The antibody Fv described here covered a helix and an adjoining strand of the putative ribosomal N-acetyltransferase YdaF from Actinomycetes. Structures and outcomes were computed, not measured: each sequence change was judged by how a model rated the interface it predicted.

Target: MTRASRKLIDWAFGVRGMHRVEWLASSANKRSVAVAERLGMTREGVLREAYPYRGKRHDEEIWAVLAPEWRKRQG

Starting design: VH: QVQLVQSGAEVKKPGASVKVSCKASGYSSSISLVHWVRQAPGQRLEWMGDIFTDIGLIGYNQKFKGRVTITRDTSASTAYMELSSLRSEDTAVYYCAREEPKPRESWGQGTLVTVSS VL: DIVMTQSPLSLPVTPGEPASISCRSRQSRNPMLRITDKAWYLQKPGQSPQLLIYKVSNRASGVPDRFSGSGSGTDFTLKISRVEAEDVGVYYCFQMQVLRVTFGGGTKLEIK

Heavy- and light-chain residues carry the prefixes H: and L:, and target residues carry none. Numbering runs sequentially along each chain, not by an antibody scheme. At the start, both chains met the helix bearing L8, W11 and R16, while CDR-L1 also ran along the strand from V21 to L24.

## Step 1: H:D54E

The predicted interaction between the target and the H:D54E variant was essentially unaffected. The CDR-H2 aspartate had made no lasting contact, whereas the longer glutamate formed a salt bridge with K7. H:F52 also reached K7 and H:I55 reached A4, but the L:R29 salt bridge to E60 disappeared. These additions brought no net gain, and the starting design remained the running best.

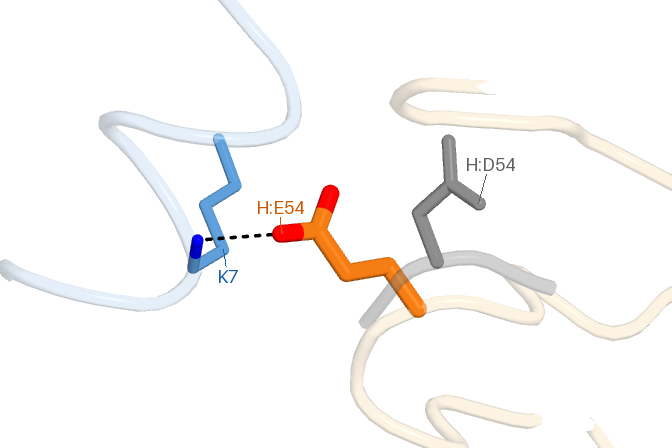
H:D54E and K7, with the old side chain in gray, the new one in orange and the target in blue. These views use one predicted model apiece and draw its polar contacts as dashes; the text counts only contacts that most of the models share.

## Step 2: H:F52R, H:E100D, L:R29H, L:L33D

In this model, these mutations appeared to leave the binder far worse at binding the target. The variant could not be placed reliably, so its contacts were unknown. H:F52 had rested against L8 and W11, and L:L33 against L8, I9, V21 and W23. Putting charges on these nonpolar surfaces was a plausible cause, though not separable from the changes to L:R29, paired with E60, and H:E100, which grazed V15.

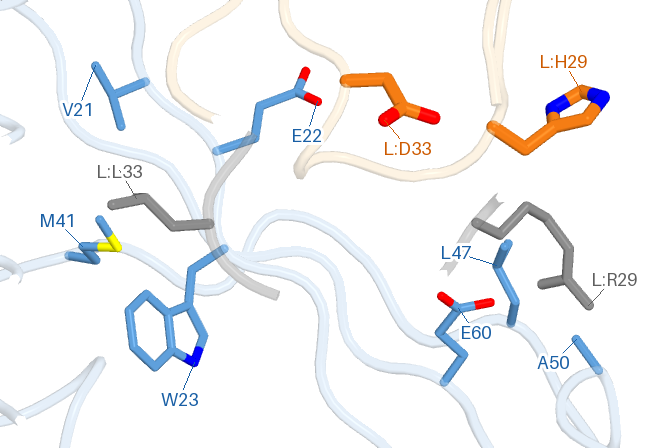
L:L33D and L:R29H, laid onto the earlier design's pose, with V21, W23, E60 and nearby residues.

## Step 3: L:R29L

In the L:R29L variant, predicted recognition of the target was intact. Leucine gave up the salt bridge between this CDR-L1 position and E60 and found no steady partner, suggesting that the ion pair contributed little. The mutation was not kept.

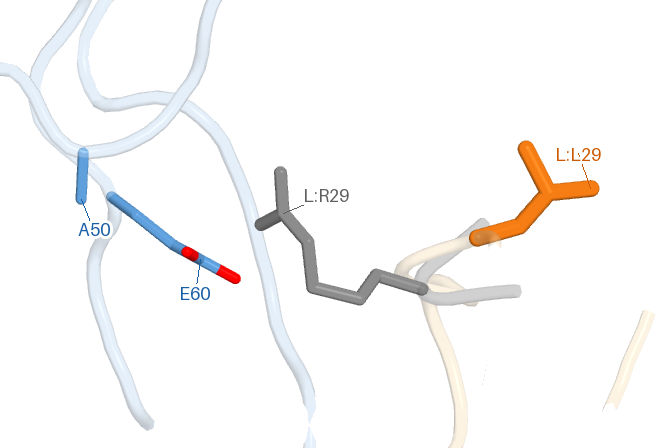
L:R29L with A50 and E60.

## Step 4: L:L99F

Carrying L:L99F, the binder formed an interaction with the target that was predicted to be stronger than that of the running best. The CDR-L3 leucine had lacked a stable contact, but phenylalanine reached L8, probably extending the nonpolar cover over that helix residue. L:D37 also gained contact with M18, and L:K55 with G17. This variant became the running best.

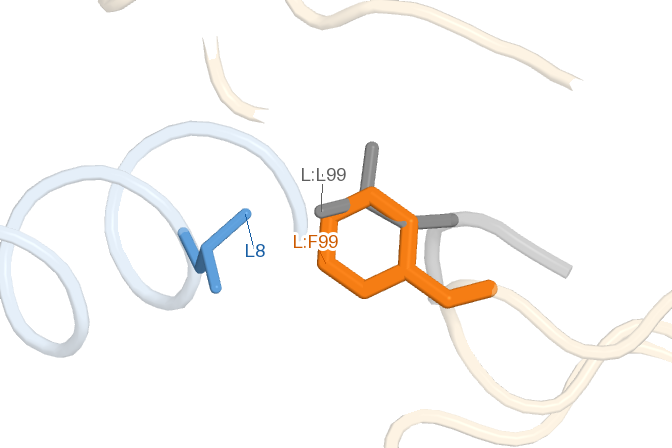
L:L99F with L8.

## Step 5: H:L33G, H:F52L, H:E99S, L:T36S

The modelled interaction between the target and this variant suffered, and no dependable pose emerged. Every replacement was smaller. H:L33 and H:F52 had lain against W11, H:E99 had formed a salt bridge with R16, and L:T36 had only brushed M18. Lost packing and lost charge pairing could each have contributed.

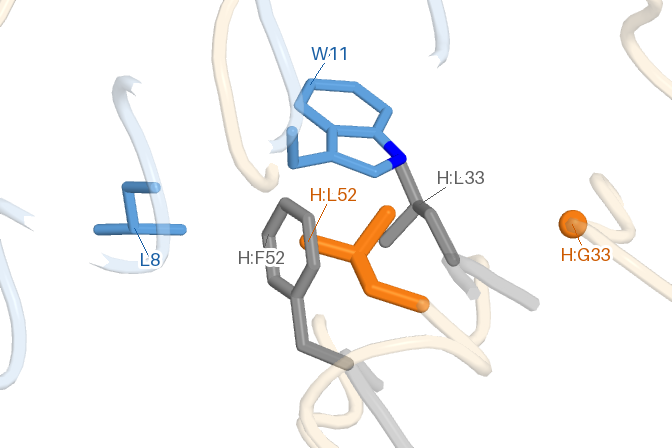
H:F52L and H:L33G with L8 and W11.

## Step 6: H:K102Y, L:L33Y, L:I35F, L:T36W

In this model, these aromatic substitutions appeared to leave the binder much worse at binding the target, with its position uncertain. L:L33 had fitted among S5, L8, I9 and W23, and L:I35 among L8, A12 and V21, where rings may have been too bulky. H:K102 and L:T36 had been marginal, near V15 and M18 respectively, but their replacements could not be excluded as causes.

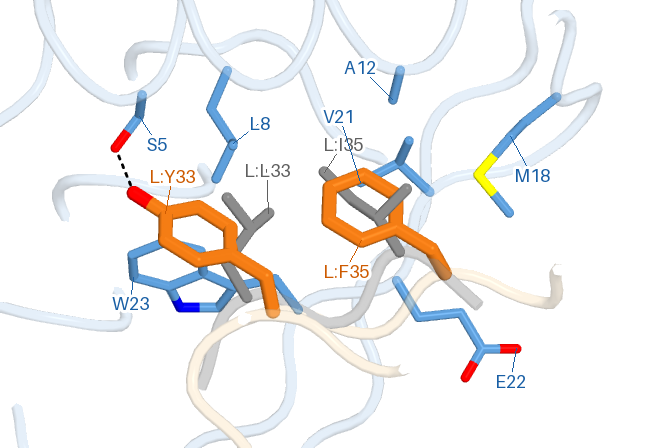
L:L33Y and L:I35F with L8, A12, V21, W23 and nearby residues.

## Step 7: L:N30S

In the L:N30S variant, computed recognition of the target was about the same. In the running best, this CDR-L1 asparagine lay against L24 and hydrogen-bonded to E60; serine merely skimmed L24. Those contacts seemed dispensable, and the running best was unchanged.

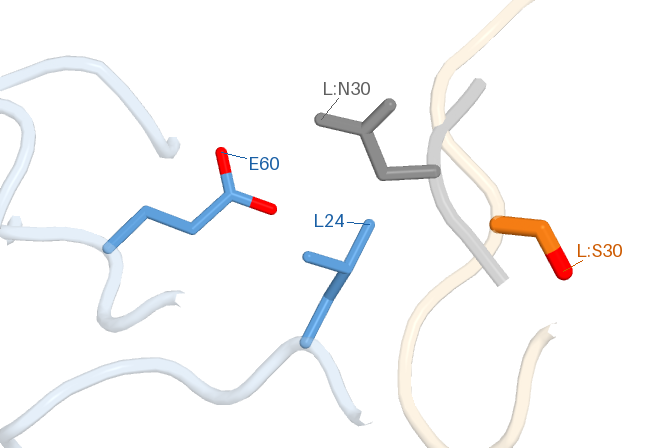
L:N30S with L24 and E60.

## Step 8: H:L33I

Carrying H:L33I, the binder formed a weaker predicted interaction than the running best did. Both isomers contacted W11 from CDR-H1, so the contacts did not explain the loss. Isoleucine branches closer to the backbone and may have fitted the site less well.

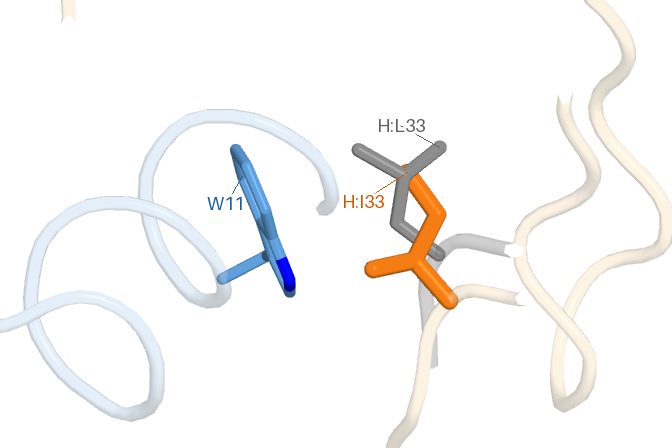
H:L33I with W11.

## Step 9: L:M96V

The predicted interaction between the target and the L:M96V variant suffered severely. The CDR-L3 methionine had lain against W11, and with valine the model no longer settled on a binding position. Since both are nonpolar, methionine's length and flexibility probably mattered, either in reaching the indole ring or in supporting the surrounding loops.

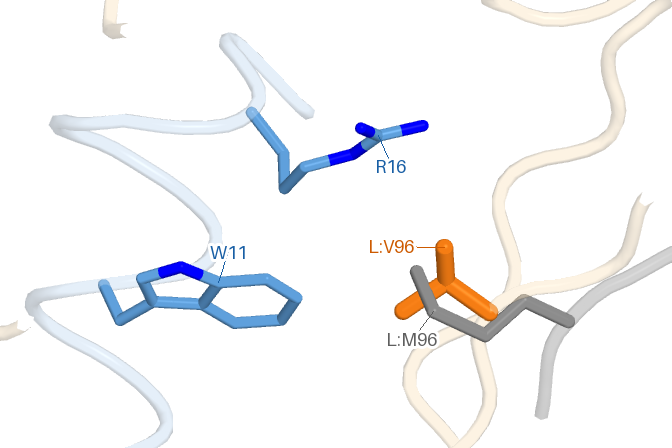
L:M96V with W11 and R16.

## Step 10: H:P103G

In this model, H:P103G appeared to leave the binder no better or worse at binding the target. The CDR-H3 proline had only grazed V15, and glycine made no persistent contact. Neither that touch nor proline's rigidity seemed important, and the mutation was not carried forward.

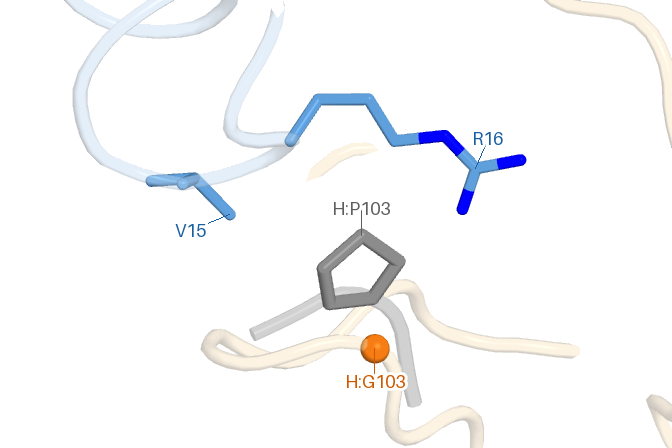
H:P103G with V15 and R16.

## Step 11: H:I31V, L:N30R, L:R34S, L:D37E

In this variant, predicted recognition of the target was poorer. Serine at L:34 kept the backbone hydrogen bond to E22 but lost arginine's salt bridge to it and its contact with L24. The new L:R30 took up both roles, while giving up the hydrogen bond to E60. H:V31 still met W11, L:E37 still paired with R16, and L:R29 gained Y51. However, L:E37 no longer reached M18, and L:K55 lost side contacts with G17 and M18. Looser packing on that loop may have contributed, but no single mutation could be blamed.

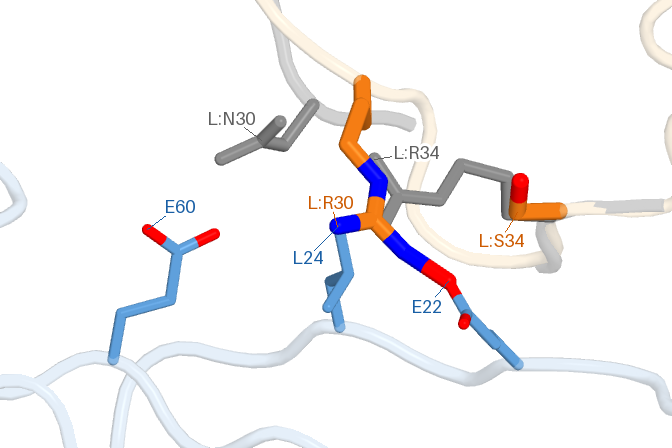
L:R34S and L:N30R with E22, L24 and E60.

## Step 12: H:F52T, H:I55D, H:E105R, L:R34Y

Carrying these mutations, the binder formed a modelled interaction far weaker than that of the running best, and its placement was unresolved. The set removed the H:F52 ring from L8 and W11, the H:I55 side chain from K7, and the L:R34 charge from E22. It also put a positive charge at H:105, at the fringe of R16. Any of these could have been costly.

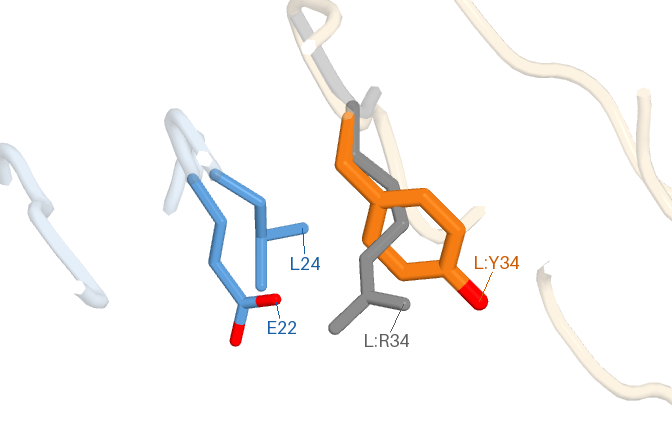
L:R34Y with E22 and L24.

## Step 13: H:S29A, H:D54Y, L:T36Y, L:M96Q

The computed interaction between the target and this variant suffered greatly, leaving no trustworthy pose. H:S29 and H:D54 had made no steady contact, and L:T36 had scarcely met M18. Replacing L:M96 beside W11 with a polar glutamine was the natural suspect, given step 9, although it was not tested alone.

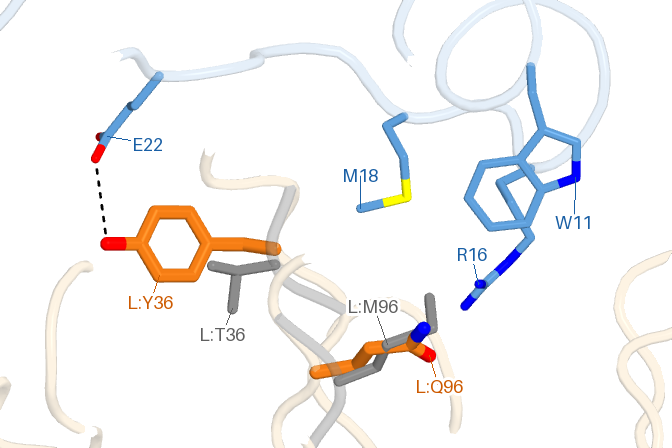
L:T36Y and L:M96Q with W11, R16, M18 and E22.

## Step 14: H:L33Y, L:R34G, L:T36I, L:D37T

In this model, these mutations appeared to leave the binder worse at binding the target, and its position was in doubt. The L:R34 and L:D37 substitutions removed the charges that had paired with E22 and R16. Tyrosine meanwhile enlarged the side chain facing W11, and isoleucine replaced the peripheral L:T36. Their separate effects were unknown.

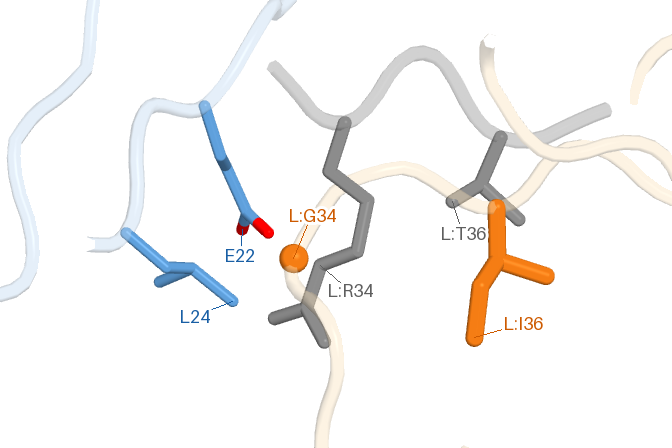
L:R34G and L:T36I, laid onto the earlier design's pose, with E22 and L24.

## Step 15: H:F52H, H:D54P, L:N30P, L:L33K

In this variant, predicted recognition of the target was far poorer, and the model could not position the binder with confidence. Lysine put a charge at the largely nonpolar L:33 site beside I9 and W23, and histidine offered L8 and W11 a more polar ring. The prolines, replacing the unengaged H:D54 and the E60 partner L:N30, might also have distorted their loops.

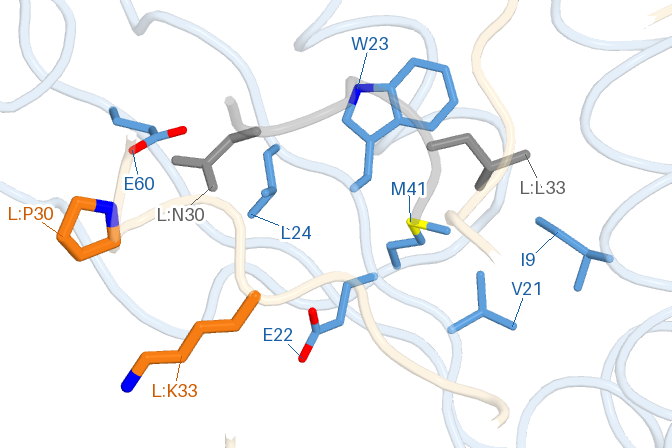
L:L33K and L:N30P, laid onto the earlier design's pose, with I9, W23, L24, E60 and nearby residues.

## Step 16: H:S29F, L:R29L, L:N30S, L:M32G

Carrying these mutations, the binder formed an interaction predicted to be far stronger than that of the running best, which it replaced. Glycine at L:32 lost methionine's contact with W23 but kept the backbone hydrogen bond to L24. L:L29, whose arginine had by then lacked a steady partner, and L:S30 lay lightly against L24, Y51 and E60, with the hydrogen bond to E60 gone. L:P31 gained contact with Y51, H:F52 with K7 and H:I55 with A4. Position H:29 made no steady contact before or after.

Smaller side chains and a flexible glycine may have let CDR-L1 settle better against the strands. L:R29L and L:N30S had each been neutral alone, pointing to L:M32G, H:S29F or a joint effect, but no variant distinguished these.

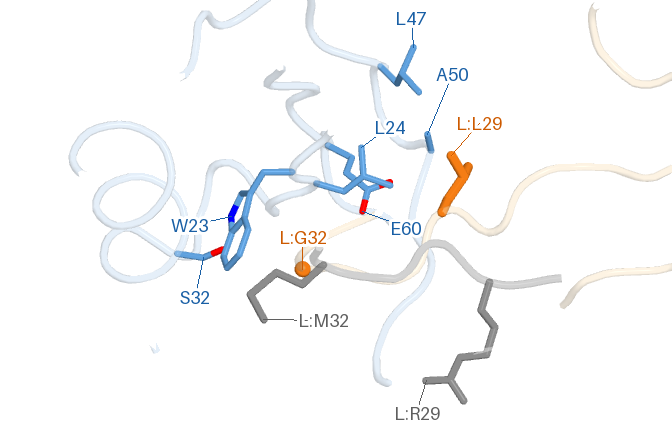
L:M32G and L:R29L with W23, L24, L47, A50, E60 and S32.

## Step 17: H:L33R

The predicted interaction between the target and the H:L33R variant suffered markedly. Arginine still contacted W11, but CDR-H2 lost its contacts from H:F52 to K7 and H:I55 to A4, along with a salt bridge that H:D54 made with K7 in the running best. The long, charged side chain may have displaced that loop. With step 8, this suggested a site sensitive to shape, where simply touching W11 was insufficient.

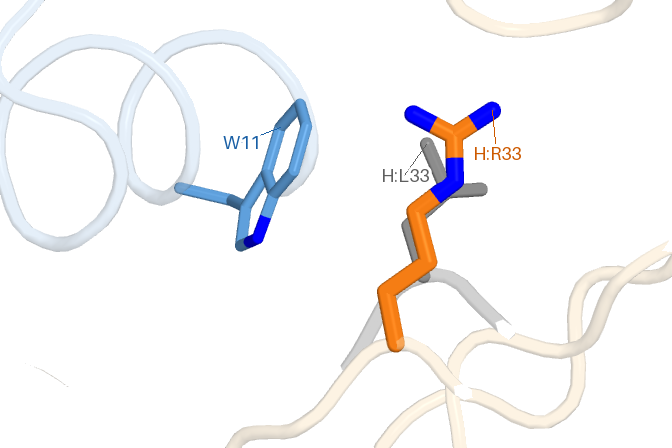
H:L33R with W11.

## The resulting design

The best design overall came from step 16 and carried H:S29F, L:R29L, L:N30S, L:M32G and L:L99F. Its interface was modelled with confidence, and its predicted binding was far better than that of the starting design.

Final design: VH: QVQLVQSGAEVKKPGASVKVSCKASGYSFSISLVHWVRQAPGQRLEWMGDIFTDIGLIGYNQKFKGRVTITRDTSASTAYMELSSLRSEDTAVYYCAREEPKPRESWGQGTLVTVSS VL: DIVMTQSPLSLPVTPGEPASISCRSRQSLSPGLRITDKAWYLQKPGQSPQLLIYKVSNRASGVPDRFSGSGSGTDFTLKISRVEAEDVGVYYCFQMQVFRVTFGGGTKLEIK

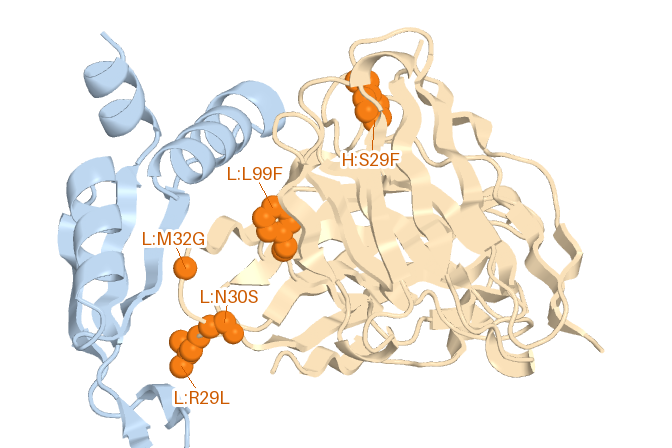
The whole final complex, with the target in pale blue, the binder in pale orange and side chains that differ from the start as orange spheres.

The predictions favored well-fitted nonpolar side chains around the helix. The clearest preferences were leucine at H:33 and methionine at L:96, both near W11, and phenylalanine at L:99 against L8. H:F52 covered L8 and W11, while L:L33 and L:I35 bridged helix and strand, although these were changed only in combinations.

Around this core, the favored design kept backbone hydrogen bonds from L:G32 to L24 and L:R34 to E22, a positive charge at L:34 for E22, and acidic H:E99 and L:D37 for R16. It combined small residues at L:30 and L:32 with leucine at L:29 and phenylalanine at H:29. Polar contacts to E60 appeared optional, and lengthening H:D54 toward K7 offered no advantage. The predictions argued against beta-branched replacements at H:33 or L:96 and arginine at H:33. Less directly, they disfavored charge or extra bulk at L:33, loss of the H:F52 phenyl ring, and removal of the charges facing R16 and E22.